Side-chain changes in a minibinder against gamma-glutamyl phosphate reductase

The starting design was a helical minibinder of 72 residues with no well-defined placement on its target, a bacterial gamma-glutamyl phosphate reductase. Every structure and effect on binding described here was computed, not measured.

Target sequence: MMVGRMRVPIGVVCIIYESRPNVTADAAGLCLMAGNAVILKGGSEAIHSNMAIVSLLRQALTAEGLDPGAVTFIDNTQRTAVMELVKLEGLIDLIIPRGGEGLIRSVTENARVPVLKHYKGVCHVFVDAHADLMMAQDICFNAKVQRPGTCNAMETMLVDSAIAAEFLPPMAERFINASVELLGCPRTVALTPQVKPASEQDYYNEYLTLKLNIRVVDTLDEAIGHIATYSSNHTDTIVTDNYQRAMRFLREVDSAAVLVNASTRLNDGGQFGLGAEIGISTDKIHARGPMGIEELTCNKFIVFGNGQLRT

Starting binder sequence: SIFEEAREAARDSDLPGLRRLLREVEEAMASGDSSESMRFLRIFIKLLIYAAYAEEGGDEEEQEEVVDELLR

Predicted starting complex, target first:
């Protein structure tokens, strides 16, 4: 008798989103590549584009000799439609809300079906007092500039006050030469006059563009405290050569991915060798970290018998 | 992989890159690779191309032209 595990599709995945057309196309494609049927429910703002995407997808499936019934779109824009969808036990196997905190909360509170949550990406790099400053420049530049429109791009750079006067002027110049708009705390502005003043609200923002917040902090405790307040629990990095401070950051920062001396842009299923992904889960229970095709499947036990009986 | 390259190109709104990847898939299929995986990949890249045009706010004629191309 042989007992093993087999990865199989989850079944019917319902994606409820408030996002642009390419998010719809990417999500649908990834779910179908994992072998799921997919139900798509979008918001009213992009409904025509999303309906066109679904129509094209169904026509393309038919043209390829594949079942167009694998994709369903819910064109009802009423909020009550979402509340009904999230209660369809036995018809829907997993719900993935992709939107603001209000949508995610509403789905989570009302769902009778498992929910895989994805929050926005307010990611941080903390340049520690013990950082290699050239490495820190390269990491910070990559984390903001390489692909600023992704959820794992850096949105706030934290800098230890002990090295701020040495680090910030050349770092700010490098960002400005790459057309990055810089907002900063009063100490940042004092050291780098080209940086605009930031408000407290700015530190909550996910910019998804060449725009960056900067804050000078006095201690590792303040850096961790800032992340605890403003982070989306997505991806946060420390740059340091101090082992004890690195280990403390890894332990105390409550994010899906916590890195030492690496760009936040590395928190991606492809970069971690996981293949394709639909987003980064911050949920501690179902799956945490990069979500790829594997996270859109589940395991079952299989048995190859030869007439074995229980005795 | 072509799948990951296509997703990356779509995130960057790189239409020339997406069209190149579509040609690579179609050439592989013409050379005898007609697997279900390759058919899904072709559909996926075509869908990403349309989504990129839709995000650019192209007019209705341009969008119809893209749809006609994708369904050829």
């Amino acid at each position: 008798m042989m007992v093993g595990r087999m990865r199989v599709p989850i079944g019917v995945v319902c994606i409820i989103y408030e996002s642009r057309p390419n998010v719809t196309a990417d999500a649908a494609g990834l779910c179908l590549m994992a072998g799921n049927a997919v139900i798509l429910k979008g918001g009213s703002e992009a409904i025509h584009s999303n309906m066109a995407i679904v129509s094209l997808l169904r026509q393309a499936l038919t043209a390829e000799g594949l079942d167009p019934g694998a994709v369903t779109f819910i064109d009802n824009t009423q909020r009550t439609a979402v509340m009904e969808l999230v209660k369809l036990e036995g018809l829907i196997d997993l719900i993935i809300p992709r939107g603001g905190e209000g949508l995610i909360r509403s789905v989570t509170e009302n769902a009778r079906v498992p929910v895989l949550k994805h929050y926005k990406g307010v990611c941080h790099v903390f340049v520690d007092a013990h950082a290699d400053l050239m490495m820190a420049q390269d990491i910070c530049f990559n984390a903001k500039v390489q692909r600023p429109g992704t959820c794992n791009a850096m949105e706030t750079m934290l800098v230890d006050s002990a090295i701020a006067a040495e680090f910030l002027p050349p770092m700010a110049e490098r960002f400005i030469n790459a057309s990055v708009e810089l907002l900063g705390c009063p100490r940042t502005v004092a050291l780098t006059p080209q940086v605009k003043p930031a408000s407290e609200q700015d530190y909550y923002n996910e910019y998804l563009t060449l725009k960056l917040n900067i804050r000078v902090v006095d201690t590792l405790d303040e850096a961790i405290g800032h992340i605890a307040t403003y982070s989306s629990n997505h991806t946060d990095t420390i740059v340091t050569d101090n082992y004890q401070r690195a280990m403390r950051f890894l332990r105390e920062v409550d994010s899906a991915a916590v890195l030492v001396n690496a760009s936040t842009r590395l928190n991606d299923g492809g970069q971690f060798g996981l293949g394709a992904e639909i987003g980064i889960s911050t949920d501690k229970i179902h799956a945490r970290g990069p979500m790829g095709i594997e996270e859109l499947t589940c395991n079952k036990f299989i048995v190859f018998g030869n007439g074995q009986l229980r005795t | 992989s072509i799948f990951e390259e296509a997703r990356e190109a779509a995130r960057d709104s790189d239409l020339p890159g997406l069209r190149r990847l579509l040609r690579e898939v179609e050439e592989a299929m013409a050379s005898g690779d007609s697997s279900e995986s390759m058919r899904f990949l072709r559909i996926f890249i075509k869908l990403l191309i349309y989504a990129a045009y839709a995000e650019e706010g192209g007019d209705e004629e341009e969008q119809e032209e893209v749809v006609d191309e994708l369904l050829r």

Each mutant was made from the best binder so far, called the incumbent, and compared with it.

1. Leu47→Gly removed a side chain from helix 3, where no contacts could yet be assigned. The mutant ranked better and became the incumbent. Gly47 lay in light contact with target Ala25, Ile53, Leu56 and Leu57, suggesting that leucine had been too bulky for the helix to settle against this hydrophobic patch.

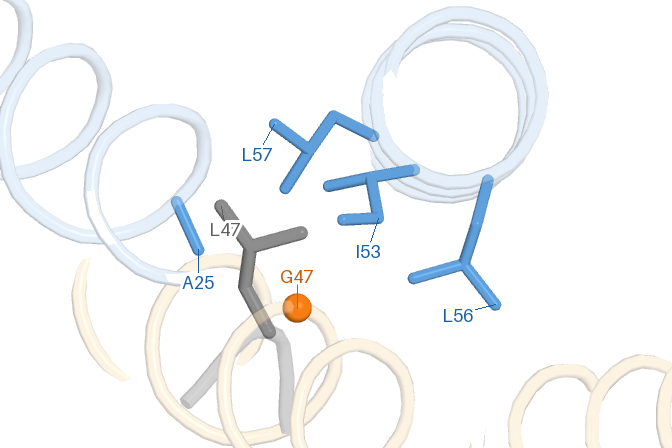
Leu47→Gly near target Ala25, Ile53, Leu56 and Leu57, with the old residue gray, the new one orange and target residues blue. Each close-up shows one of several predicted models, with close polar atoms joined by dashes; the text goes by what most predictions agree on, which may be fewer bonds.

2. Arg7→Lys altered a helix 1 residue that formed a salt bridge with target Asp26 and a hydrogen bond to the backbone of target Glu277. The change was computed to be unfavorable and was dropped. Lysine kept both interactions and added packing against target Ala276, so its own contacts did not explain the result. Losses elsewhere, including a salt bridge from binder Glu8 to target Arg147, may have contributed.

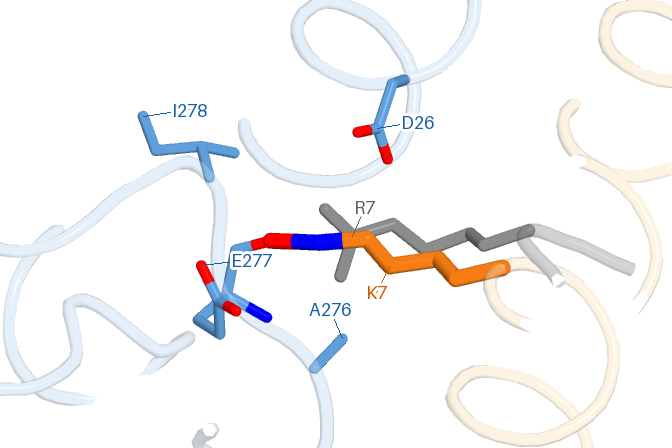
Arg7→Lys with target Asp26, Ala276, Glu277 and Ile278.

3. Glu4→Val, Arg39→Leu and Phe44→His were made together. Glu4 had touched target Ala276, and Phe44 target Ala25, Asp26 and Gly29. Arg39 had lain against target Glu64 and Leu66, hydrogen-bonding to the former's backbone. The mutant ranked far worse and was discarded. It could not be placed reliably. Leucine cannot make arginine's hydrogen bond, but no single change could be blamed.

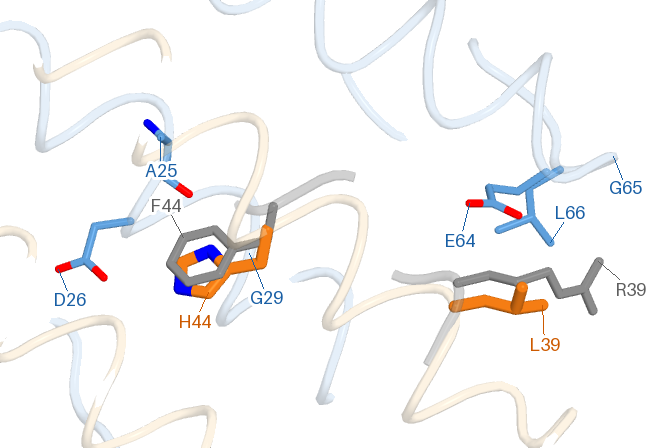
Phe44→His and Arg39→Leu with target Ala25, Asp26, Gly29, Glu64 and Leu66.

4. Phe40→Val replaced a helix 3 ring that rested on target Leu32, Leu61 and Leu66. The modelled interface improved greatly, and the change was kept. Valine packed against target Leu32 and Met33. This nonpolar surface probably accommodated a compact side chain more easily than an aromatic ring.

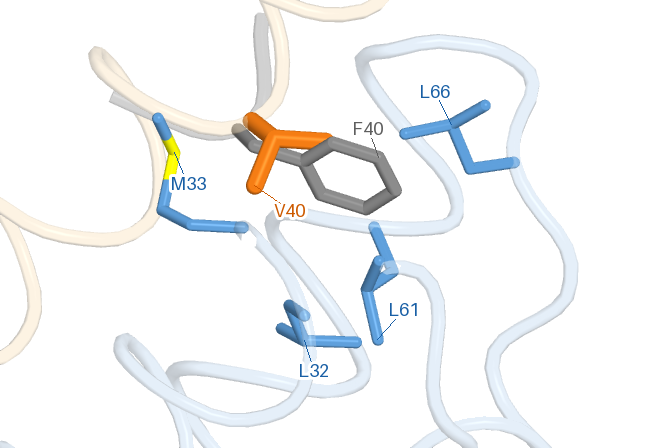
Phe40→Val with target Leu32, Met33, Leu61 and Leu66.

5. Phe44→His was next made alone, at a helix 3 position now touching target Asp26 and Gly29. It was predicted to be harmless but brought no gain, so the incumbent stood. Histidine met the same residues, suggesting that either flat ring could serve.

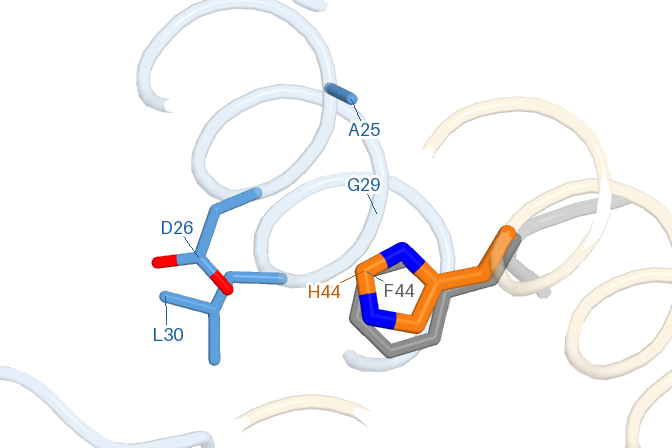
Phe44→His with target Ala25, Asp26, Gly29 and Leu30.

6. Ser37→Pro changed a helix 3 residue that only grazed target Met33. The ranking hardly moved, and serine stayed. Proline made the same marginal contact, as might be expected at a peripheral position, while binder Glu55 lost its packing against target Asn22 without evident cost.

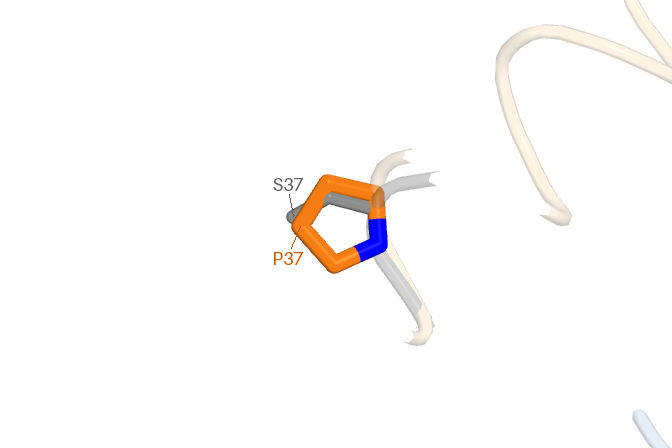
Ser37→Pro, with no target residue near enough to draw.

7. Asp12→Leu, Ile43→Met and Gly47→Arg were combined. Asp12 had formed a salt bridge with target Arg147, Ile43 had contacted target Ala60, Leu61 and Glu64, and Gly47 had skimmed target Ala25, Leu56 and Leu57. The set was predicted to be very harmful and was rejected. No dependable binding mode remained. A long, charged arginine facing a close hydrophobic surface was a plausible cause, though it was not tested alone.

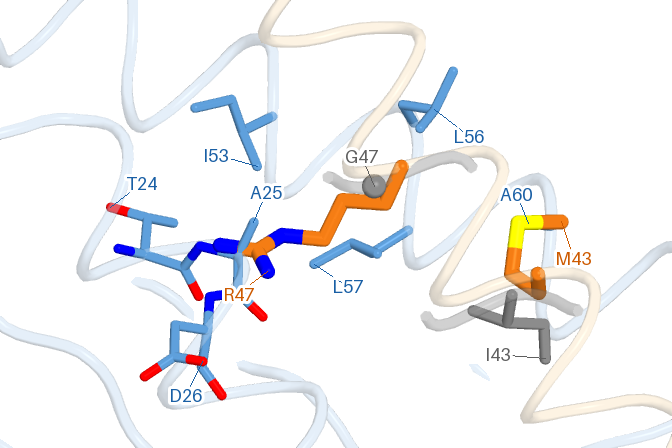
Ile43→Met and Gly47→Arg laid onto the incumbent's pose, with target Ala25, Ile53, Leu56, Leu57 and Ala60.

8. Asp12→Glu lengthened the helix 1 side chain paired with target Arg147. The computed effect was about neutral, leaving the incumbent in place. Glutamate made no persistent contact with the target, which suggested that this salt bridge contributed little.

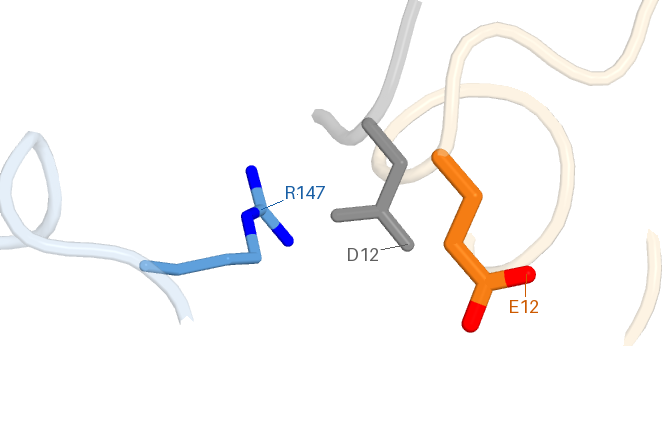
Asp12→Glu with target Arg147.

9. Ala51→Ile enlarged a helix 3 residue seated against target Ile53. The modelled interface deteriorated sharply, and alanine was retained. Isoleucine additionally reached target Asn22 and Ala25, but binder Phe44, Leu48 and Glu55 lost their respective packing against target Asp26, Ala25 and Asn22. Despite some new contacts elsewhere, the branched side chain probably disturbed the fit of the helix.

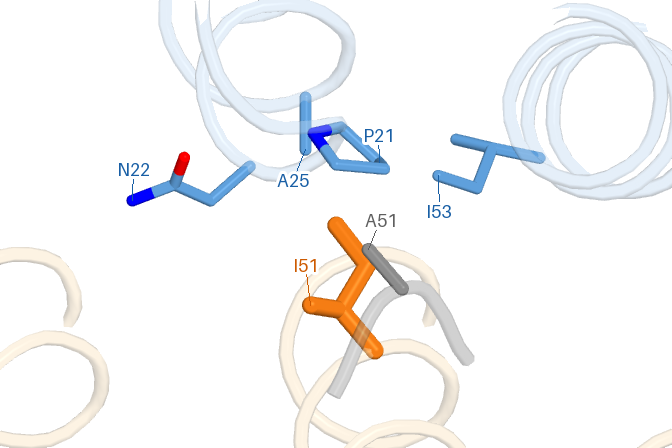
Ala51→Ile with target Pro21, Asn22, Ala25 and Ile53.

10. Arg39→His, Val40→Ala and Arg42→Glu all fell in helix 3. Arg39 had hydrogen-bonded to the backbone of target Glu64, Arg42 had paired with that residue's carboxylate, and Val40 had touched target Leu32 and Met33. Computed to be strongly unfavorable, the mutant was set aside. Its position on the target was uncertain. Charge repulsion at target Glu64, a lost hydrogen bond and reduced packing could each have contributed.

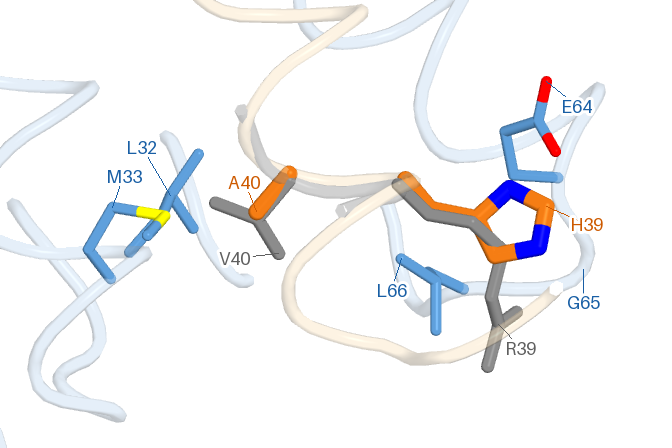
Arg39→His and Val40→Ala with target Leu32, Met33, Glu64, Gly65 and Leu66.

11. Ala10→Gly removed a helix 1 methyl group that had no lasting contact with the target. The change was predicted to be helpful and was carried forward. Gly10 brushed target Arg20 and Asn22, and Arg20 gained a backbone hydrogen bond with binder Arg11 and packing from binder Glu55. Removing the methyl may have made room for this target arginine.

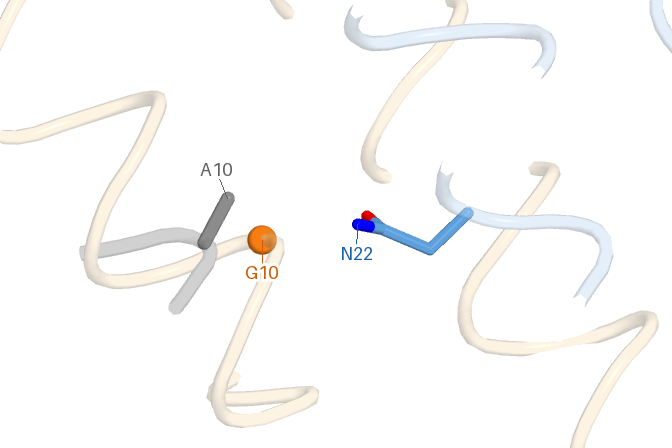
Ala10→Gly with target Asn22.

12. Tyr50→Trp enlarged a helix 3 ring lying on target Ala52, Ile53 and Leu56. This mutant ranked far worse, so tyrosine remained. Tryptophan kept the same partners, leaving the size of the effect unexplained locally. The binder may have shifted, since its Arg7 lost contacts with target Leu30 and the Met291 backbone, and its Glu55 with target Pro21.

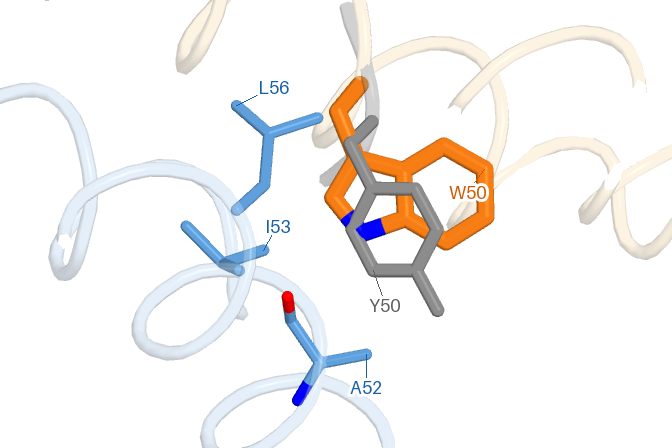
Tyr50→Trp with target Ala52, Ile53 and Leu56.

13. Ile43→Val, Phe44→His and Ala54→Leu were combined in helix 3. Ile43 had touched target Ala60, Leu61 and Glu64, Phe44 had met target Asp26 and Gly29, and Ala54 had just reached target Ser49. The modelled interface improved, making this mutant the incumbent. Val43 and His44 kept their predecessors' partners, His44 added a hydrogen bond to the backbone of target Ala25, and Leu54 packed against target Ser49 and Ile53. Helix 1 also traded some contacts for others along the target loop from Gly275 to Glu277. The added packing and hydrogen bonding may both have helped, but the credit could not be divided.

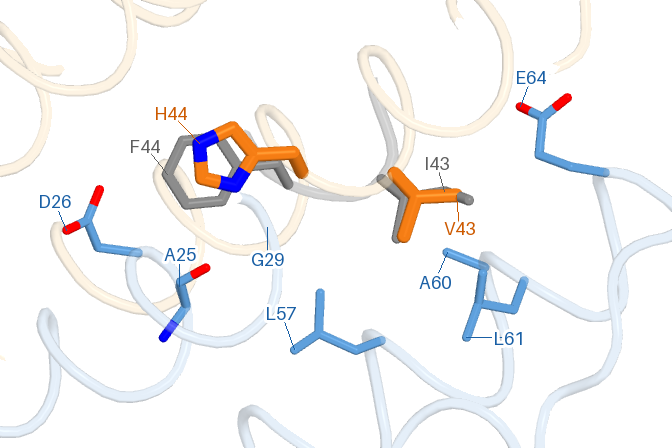
Ile43→Val and Phe44→His with target Ala25, Asp26, Gly29, Ala60, Leu61 and Glu64.

14. Leu71→Trp replaced a helix 4 residue in contact with target Leu56, Gln59 and Ala60. It was predicted to be harmful and was not adopted. Tryptophan kept the latter two partners and reached target Ala63 but left Leu56, probably a poor exchange of hydrophobic contact.

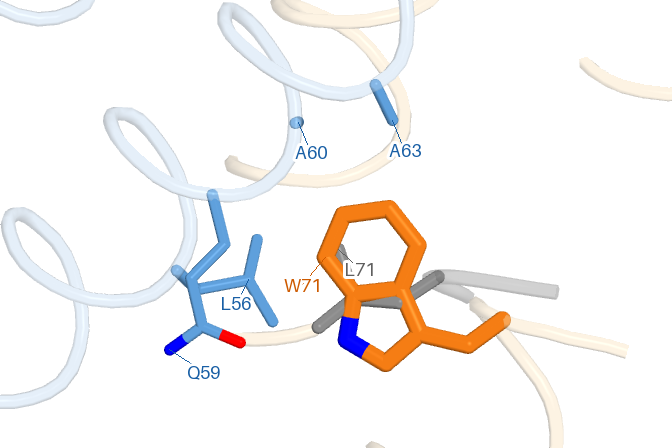
Leu71→Trp with target Leu56, Gln59, Ala60 and Ala63.

The best design overall was mutant 13, which carried Ala10→Gly, Phe40→Val, Ile43→Val, Phe44→His, Leu47→Gly and Ala54→Leu. It ranked far better than the starting design, and its interface was predicted with confidence.

Final binder sequence: SIFEEAREAGRDSDLPGLRRLLREVEEAMASGDSSESMRVLRVHIKGLIYAAYLEEGGDEEEQEEVVDELLR

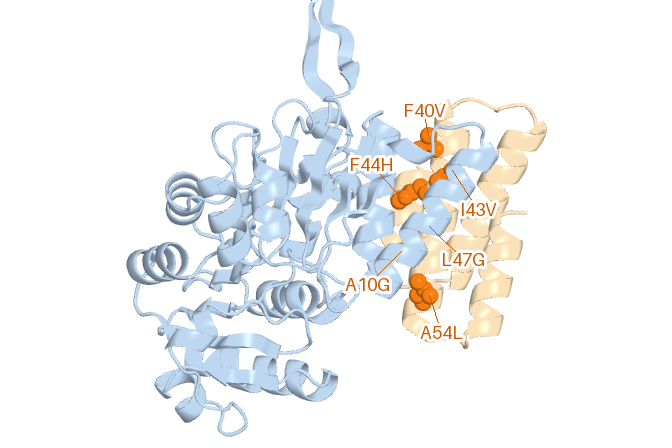
The final complex, with the target pale blue, the binder pale orange and side chains that differ from the start as orange spheres.

The predictions favored a binder whose helix 3 lay close against the target's largely hydrophobic helices. This called for small or compact residues along the contact face: Gly47 opposite target Ala25 and Leu57, Ala51 against target Ile53, and Val40 against target Leu32 and Met33. Around them, binder Val43, Tyr50, Leu54 and Leu71 covered the target helix from Ser49 to Glu64, while binder position 44 accepted either phenylalanine or histidine.

At the polar margins, the favored design paired binder Arg7 with target Asp26, placed Gly10 near target Arg20, and set Arg39 and Arg42 against target Glu64, although those two arginines were never changed alone. The salt bridge from binder Asp12 appeared dispensable. The predictions disfavored added bulk at binder positions 40, 47 and 51, tryptophan at 50 or 71, and lysine in place of Arg7.